# A nanobody on a DUF1877 family protein: which side chains suit this surface?

The nanobody covers a patch of the target where greasy and acidic residues sit side by side. Ile50, Phe62 and Leu64 form a hydrophobic area, bordered by the loop from Thr48 to Val53. Next to it runs the segment from Asp7 to Tyr15, which carries Asp7, Glu9 and Glu11 around an exposed Phe10. Asn128 to Ile134 and Glu66 complete the footprint. The target is a DUF1877 family protein from Verrucomicrobiaceae.

Target sequence: MLFPEDDTEFEAGRYLDIDKSWQIIHFLLTGDALDGDEPLCNAVMGGTEIGDVEVVYGPARFLLPEQVVEVATALTSISEDELWNRFDIEAARKAEIYPQGWTGSETDRSYVLNHFKCLKTYFVDAANAQEPVILYLS

Starting nanobody sequence: QVQLVESGGGLVQAGGSLRLSCVVSGSGLRLYVMGWYRQAPGKQRELVAAILSDGKTNYVDSVKGRFTISKDNAKKTVYLQMNSLKPEDTADYFCNLIDVDRRGRTVWGQGTQVTVSS

Predicted structure:
Amino acid sequence: MLFPEDDTEFEAGRYLDIDKSWQIIHFLLTGDALDGDEPLCNAVMGGTEIGDVEVVYGPARFLLPEQVVEVATALTSISEDELWNRFDIEAARKAEIYPQGWTGSETDRSYVLNHFKCLKTYFVDAANAQEPVILYLS
Amino acid sequence: QVQLVESGGGLVQAGGSLRLSCVVSGSGLRLYVMGWYRQAPGKQRELVAAILSDGKTNYVDSVKGRFTISKDNAKKTVYLQMNSLKPEDTADYFCNLIDVDRRGRTVWGQGTQVTVSS
């Protein structure tokens, strides 16, 4: 939302919602349900927690522009096929990846990879603009 | 609505110091990120330092050890203490607020000019 009645200096924020794909994408990127190594752990979760008050599914998180660049670079090095080749139905079940029930079907593949493409574009655009990123799960 | 007003810019010699202030007006802020950005002529605006609503601070490498971001909740003010200033720090400095509770909606101040002479 812009604040036009105060001044023309307001800018609209960059926003992306990847829906229920957040944990499977995180898992495919890092091999971990919640943690993982930088920079890829910072694509969906990670970063610096903002306060100790949860926004539904945990605290919001902050990424510096330099962290955003590192994430964008790492994401662009991974093709959709490479990401999906990491899918392992038994590993996803064992790790209880939200919302559970991932089967590796073509429906699952399309859903996950469409959001992955959006996530990659989001980070590349933010990196090019030298913007920080706020991550949260609602 | 939230509004931001910067002050404290000016002309200073290299090696000198300035303290920028950003006064926040409005209500309803709980989870937010405030930051100082700068923009030199012909360049992209870049983050310099950020302070989270819980007080955690973050700095870009080019200013670490020289700049300090802080806040005074009672005065609703965020500060940028700039020490050991260099000519390359010359820019318009902008205060920014990102409202986490409102999907990262962003408010900008009007800016305050800092000029560092050699």
């Amino acid at each position: 939302m812009l604040f036009p009645e105060d001044d023309t200096e307001f800018e609209a924020g960059r926003y992306l919602d990847i829906d229920k794909s957040w944990q499977i994408i995180h898992f495919l990127l890092t091999g971990d349900a919640l943690d993982g190594d930088e920079p890829l752990c910072n694509a969906v979760m990670g970063g610096t927690e903002i306060g100790d008050v949860e926004v539904v599914y945990g605290p919001a998180r902050f990424l510096l522009p330099e962290q955003v660049v590192e994430v964008a670079t790492a994401l662009t090095s991974i093709s959709e096929d490479e990401l999906w080749n990491r899918f392992d139905i038994e590993a996803a079940r064992k790790a209880e990846i939200y919302p559970q029930g991932w089967t590796g079907s073509e429906t699952d593949r399309s859903y996950v990879l469409n959001h992955f493409k959006c996530l990659k574009t989001y980070f590349v655009d933010a990196a090019n603009a030298q913007e920080p990123v706020i991550l949260y799960l609602s | 609505q939230v509004q931001l007003v910067e002050s404290g810019g000016g002309l200073v010699q290299a090696g000198g110091s300035l303290r920028l202030s950003c006064v926040v007006s409005g209500s309803g802020l709980r989870l937010y990120v405030m930051g100082w950005y700068r923009q030199a002529p012909g360049k992209q605006r870049e983050l310099v330092a950020a302070i989270l609503s819980d007080g955690k601070t973050n700095y870009v490498d080019s200013v670490k050890g020289r700049f300090t971001i802080s806040k005074d909740n009672a005065k609703k003010t965020v500060y940028l203490q700039m020490n050991s200033l260099k000519p390359e720090d010359t820019a318009d400095y902008f205060c920014n607020l990102i409202d986490v509770d409102r999907r990262g909606r962003t408010v900008w101040g009007q800016g305050t000019q800092v000029t560092v002479s050699s």

Residues are numbered sequentially along each chain. Every structure here is a computed model, and every verdict on binding is inferred from such models; nothing was measured. "The template" means the best-ranked design so far, and each trial changes that design.

## CDR2 over Ile50 and Phe62

Trial 1 makes the change S53K in CDR2, the binder's second variable loop. It is predicted to impair binding by a wide margin, so the template stays as it was. In the template, Ser53 is small and only grazes the target's Ile50. The model does not settle where Lys53 goes, so the contacts cannot explain the drop. A plausible inference is that a long, charged side chain is a poor neighbor for greasy Ile50.

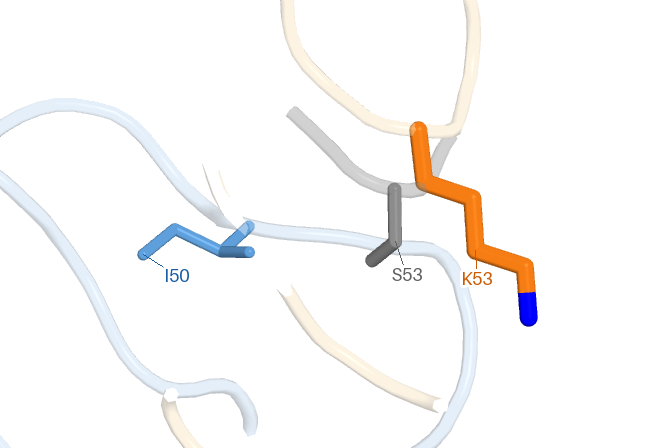
Close-up of S53K, with the old side chain in gray, the new one in orange and the target's Ile50 in blue. These views use one predicted model apiece and draw its polar contacts as dashes; some don't hold up in repeat predictions, and the text doesn't count them.

Trial 2 makes the change L52H, one residue earlier in the same loop. The variant underperforms the template in silico and is not carried forward. Leu52 rests against the target's Ile50 and Phe62, a hydrophobic side chain on a hydrophobic patch. The position of His52 is uncertain in the model, but histidine is more polar than leucine, which probably suits this patch less well.

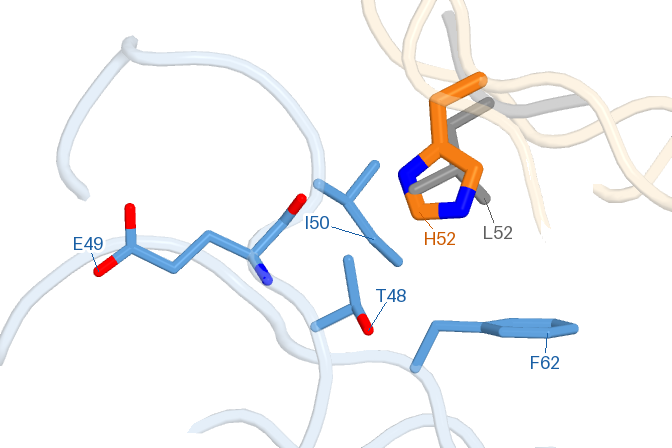
Close-up of L52H beside the target's Thr48, Glu49, Ile50 and Phe62.

Trial 3 combines V33D in CDR1, L52P in CDR2 and R105F in CDR3. The triple change is expected to be a much weaker binder, and the template is kept. Val33 and Leu52 both pack against the target's Ile50 and Phe62, while Arg105 has no steady contact at this stage. None of the three new residues is placed reliably. Putting a charged aspartate where Val33 meets greasy residues is a likely cost, but the trial cannot divide the blame among the three.

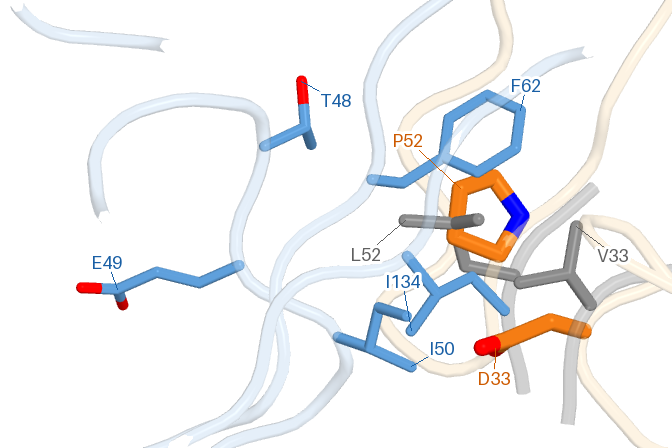
Close-up of V33D and L52P, laid onto the earlier design's pose, near the target's Thr48, Glu49, Ile50, Phe62 and Ile134.

Trial 4 makes the change K56R at the far end of CDR2. It is predicted to bind more weakly, and the template again stands. The side chain of Lys56 hydrogen-bonds to the backbone of the target's Glu49. Arginine keeps the positive charge, so charge alone does not seem to be enough here. Because Arg56 has no dependable position in the model, the reason stays open.

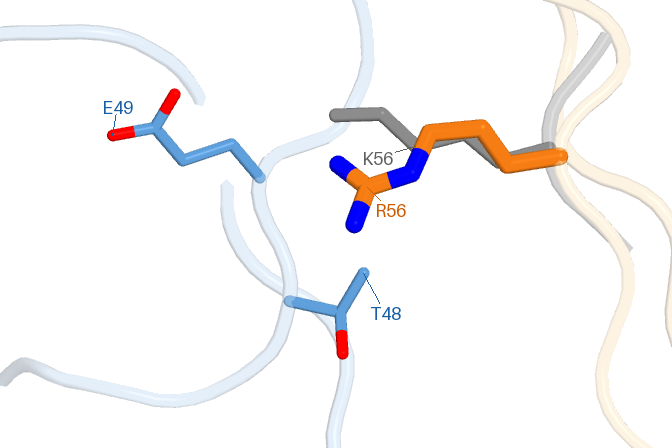
Close-up of K56R beside the target's Thr48 and Glu49.

## CDR3 along the segment from Asp7 to Tyr15

Trial 5 makes the change T106N, late in CDR3. It is predicted to improve binding and becomes the new template. Thr106 has only faint contact with the target's Glu11 and Gly13. Asn106 forms a hydrogen bond with Glu11, backbone to backbone. The asparagine side chain does not make that bond itself, so its role is at most indirect, perhaps by letting the loop settle closer to the target.

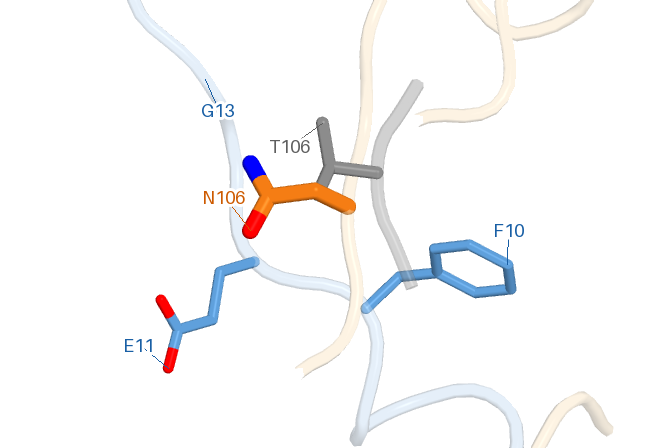
Close-up of T106N beside the target's Phe10, Glu11 and Gly13.

Trial 6 combines Y32L in CDR1, A50H in CDR2 and R105L in CDR3. This variant underperforms the template in silico by a large margin and is dropped. In the template, Tyr32 lightly touches the target's Ile50, Ala50 packs on Phe62, and Arg105 now lies against Phe10. The new side chains have no trustworthy placement, so their contacts say little. Histidine is bulkier and more polar than the alanine facing Phe62, which may contribute, though the three changes cannot be separated.

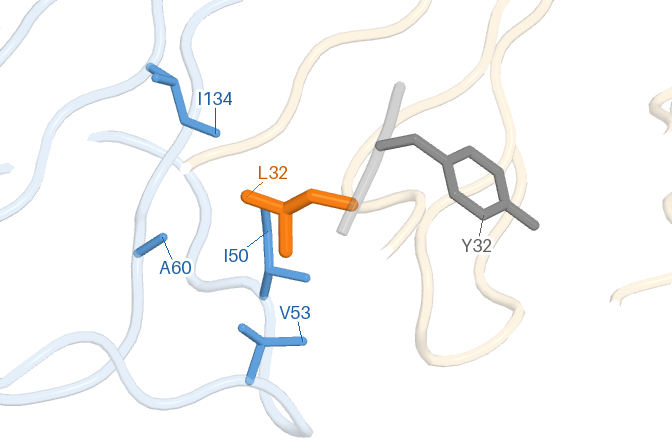
Close-up of Y32L near the target's Ile50, Val53, Ala60 and Ile134.

Trial 7 combines A50L and N58G in CDR2 with V100P in CDR3. It is predicted to bind far more weakly, and the template does not change. Ala50 packs on the target's Phe62, Asn58 on Phe62 and Leu64, and Val100 on Ile134. The model leaves all three replacements unresolved. Glycine has no side chain with which to cover Phe62 and Leu64, a likely loss, but one that is not isolated from the other two changes.

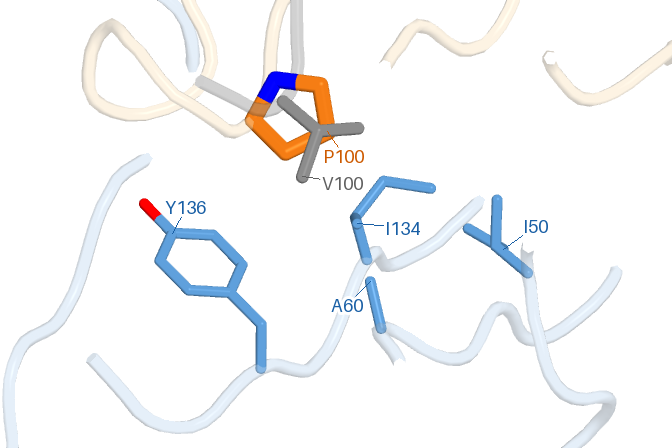
Close-up of V100P near the target's Ile50, Ala60, Ile134 and Tyr136.

Trial 8 combines Y32S in CDR1 with R103K and G104H in CDR3. The result is expected to be a much weaker binder, so the template holds. Arg103 packs on the target's Tyr15, Gly104 comes just within reach of Gly13, and Tyr32 touches Ile50 lightly. No new contact can be read with confidence. Serine lacks the aromatic ring of Tyr32, and histidine adds bulk where glycine had none; either could matter, and the trial does not show which.

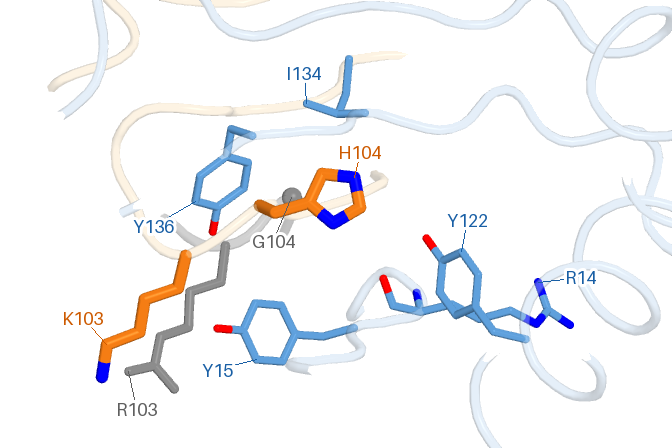
Close-up of G104H and R103K near the target's Arg14, Tyr15, Tyr122, Ile134 and Tyr136.

## CDR2 and the end of CDR3

Trial 9 makes the change L52Y, returning to the position that faces Ile50 and Phe62. It is predicted to impair binding, and the template stays. Tyrosine is aromatic and can pack on greasy residues, yet it does not replace Leu52 well here. Its pose is unclear; its larger size and polar hydroxyl are the plausible drawbacks.

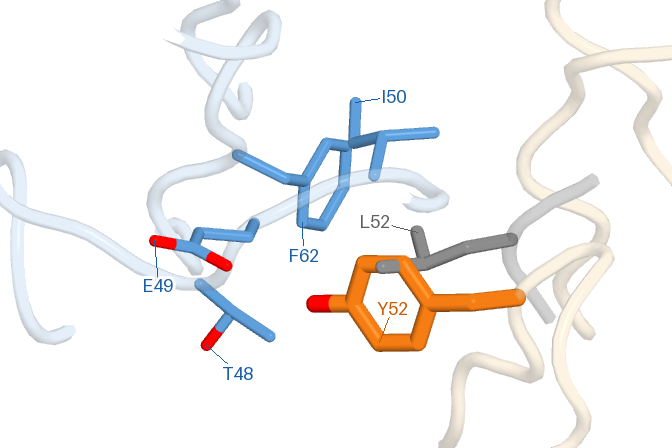
Close-up of L52Y beside the target's Thr48, Glu49, Ile50 and Phe62.

Trial 10 combines N58L in CDR2 with D101T and V107K in CDR3. The triple change outperforms the template in silico and replaces it. Asn58 packed on the target's Phe62 and Leu64; Leu58 keeps both and adds Thr48. Val107 packed on Glu9, whereas the side chain of Lys107 hydrogen-bonds to the backbone of Glu9 and also packs on Phe10. Residue 101 has no steady contact before or after. Leucine's hydrophobic match to Phe62 and Leu64 is a reasonable explanation, but the gain belongs to the set. Elsewhere, Leu47 picks up Phe62, Asp61 picks up Glu66 and Val100 picks up Ile50, while Tyr37 lets go of Pro132.

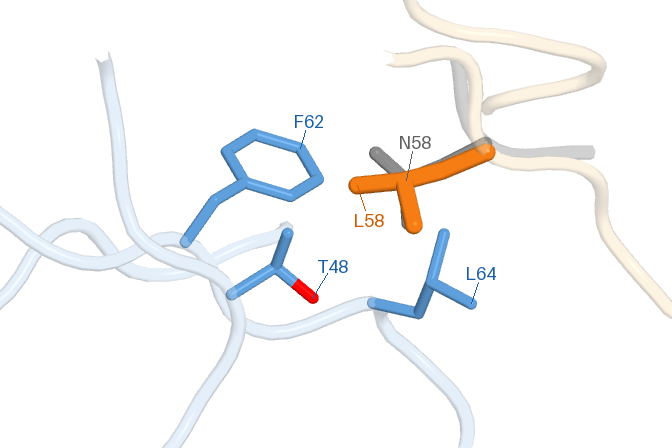
Close-up of N58L beside the target's Thr48, Phe62 and Leu64.

Trial 11 makes the change S53R on this new template. The variant is predicted to bind far more weakly and is set aside. Ser53 still only brushes the target's Ile50, and Arg53 cannot be placed with confidence. The acidic Asp52 is close by, yet a positive charge brings no predicted benefit; the length of the side chain may be the problem, as it may be for lysine.

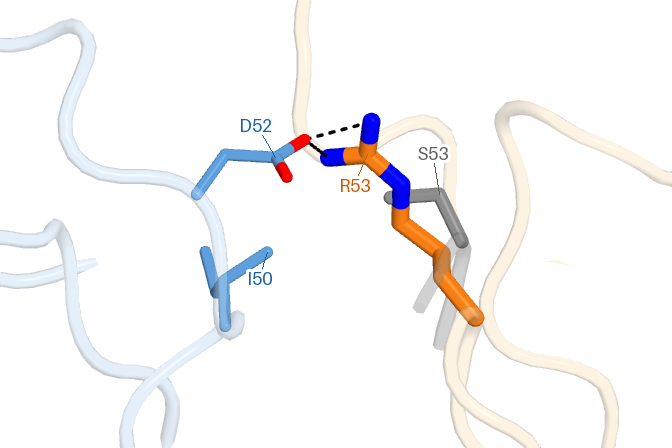
Close-up of S53R beside the target's Ile50 and Asp52.

## CDR1 at the edge of the patch

Trial 12 makes the change L31N. It is expected to be a stronger binder and becomes the template. Leu31 had a marginal contact with the target's Ile50, and Asn31 has no steady contact at all, so any benefit is indirect. Nearby, Ser53 gains a hydrogen bond to Asp52, and Asp54 now packs on Ile50 and Asp52. In exchange, Asp61 loses its packing on Glu66, Ile98 on Ile134, and Val100 on Ile50. One inference is that a polar residue is simply more at ease than leucine at a position that buries little.

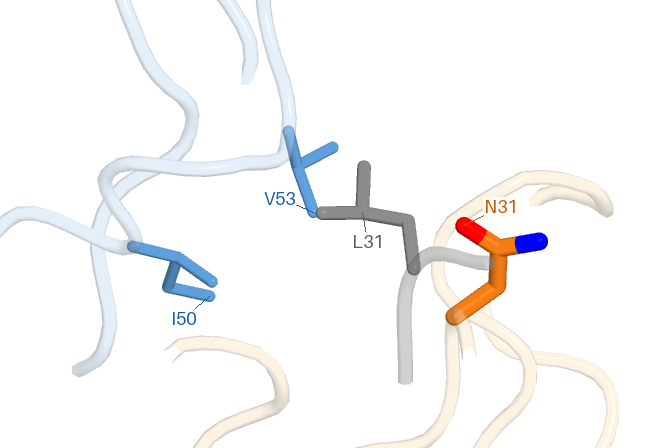
Close-up of L31N near the target's Ile50 and Val53.

Trial 13 makes the change Y32L, this time alone. It underperforms the template in silico, which therefore remains. Tyr32 now sits lightly against the target's Phe10, and Leu32 loses even that. Ile98 regains Ile134, but Asp54 no longer packs on Gly51. Losing an aromatic side chain beside Phe10 is a fair, if tentative, explanation.

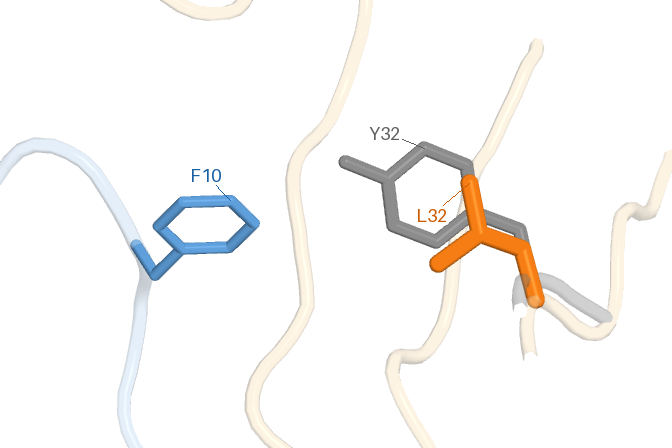
Close-up of Y32L beside the target's Phe10.

## Asp54 and its neighbors

Trial 14 makes the change D54E in CDR2. It is predicted to bind more weakly and is not kept. Asp54 packs on the target's Ile50, Gly51 and Asp52; its side chain hydrogen-bonds to the backbone of Gly51, and its own backbone bonds to Asp52. Glu54 keeps only the packing on Gly51, plus a side-chain hydrogen bond to the backbone of Asp52. Ser53 loses its bond to Asp52, and Lys56 loses its bond to the backbone of Glu49. New packing by Val33 on Ile50, Tyr37 on Pro132 and Lys56 on Thr48 does not make up for this in the prediction. The charge is unchanged, so the extra length is the likely culprit.

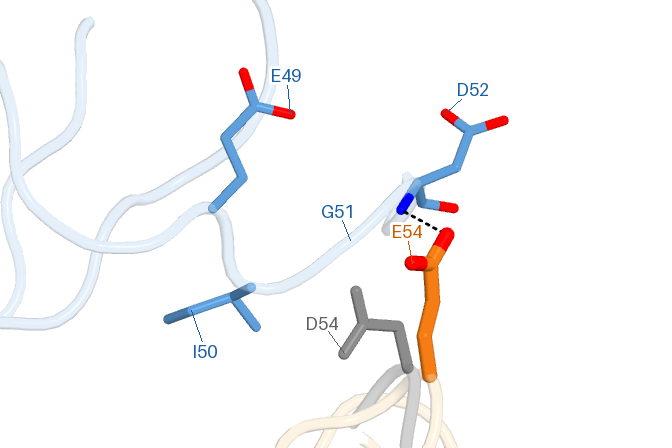
Close-up of D54E beside the target's Glu49, Ile50, Gly51 and Asp52.

Trial 15 makes the change D54Q at the same position. It too is predicted to impair binding, leaving the template in place. Gln54 packs on Gly51 and hydrogen-bonds to Asp52, but the wider set of Asp54 contacts is gone, and so is the Lys56 bond to Glu49. Ser53 trades its bond to Asp52 for one to the backbone of Ile50, while Val33 and Tyr37 gain packing on Ile50 and Pro132. Glutamine is as long as glutamate but uncharged, which again points to length.

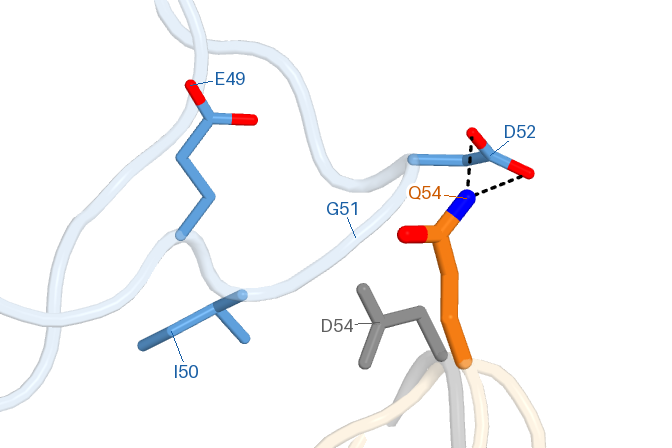
Close-up of D54Q beside the target's Glu49, Ile50, Gly51 and Asp52.

Trial 16 combines Y32S in CDR1, A50I in CDR2 and I98L in CDR3. The variant is expected to be a weaker binder than the template. The binder's new Ile50 still packs on the target's Phe62, and Leu98 packs on Ile134 more firmly than Ile98 did. Ser32, however, loses the light touch on Phe10. Further away, Asp54 loses its packing on Gly51, Asp61 its backbone hydrogen bond to Glu66, and Leu97 its packing on Phe10. These scattered losses fit the outcome, but no single change can be blamed.

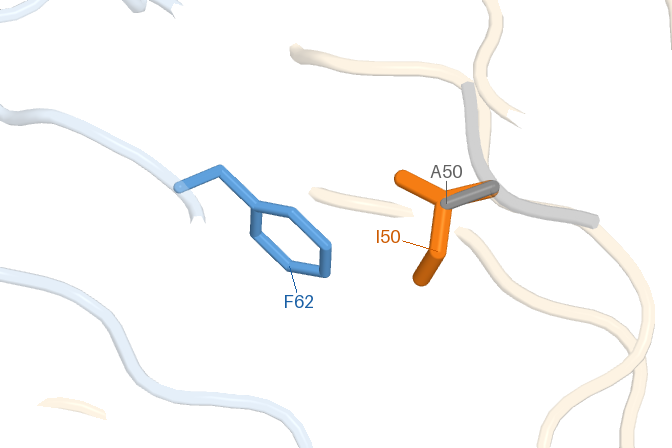
Close-up of A50I beside the target's Phe62.

The best design overall is therefore the template from trial 12, which carries L31N, N58L, D101T, T106N and V107K. It is predicted to bind much more tightly than the starting nanobody, with moderate confidence in the modelled interface.

Final nanobody sequence: QVQLVESGGGLVQAGGSLRLSCVVSGSGLRNYVMGWYRQAPGKQRELVAAILSDGKTLYVDSVKGRFTISKDNAKKTVYLQMNSLKPEDTADYFCNLIDVTRRGRNKWGQGTQVTVSS

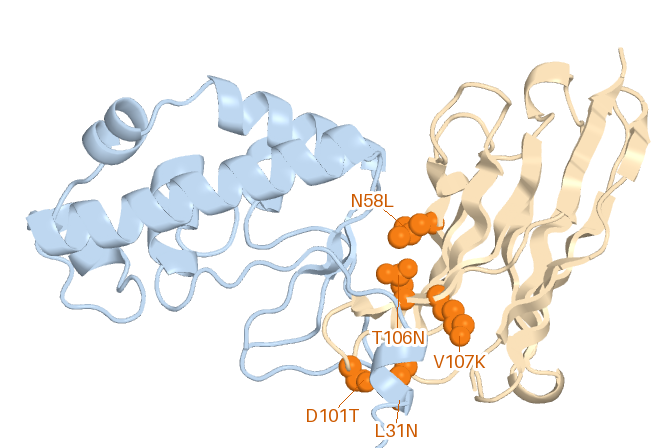
The whole final complex, with the target in pale blue, the binder in pale orange and the side chains that differ from the start as orange spheres.

## What this target wants from a binder

The predictions favor a hydrophobic center in CDR2. Position 52 wants leucine: histidine and tyrosine each do worse alone, and proline fails in company. Position 58 appears to suit leucine against Phe62 and Leu64, though that change arrived with two others. Position 50 seems to want to stay small, since histidine, leucine and isoleucine appear only in losing combinations.

Around that center, the loop from Glu49 to Asp52 favors short, polar partners. Serine at 53 is preferred over lysine or arginine, and aspartate at 54 over its longer relatives. Lysine at 56 does better than arginine, for reasons the models leave unclear.

Along the segment from Asp7 to Tyr15, asparagine at 106 is favored, and lysine at 107 looks useful beside Glu9 and Phe10, again with shared credit. Tyrosine at 32 is worth keeping, while position 31 does better with asparagine than with leucine. What to avoid, on these predictions, is long side chains at 53 and 54, polar replacements at 52, and the assumption that positive charge helps wherever the target is acidic.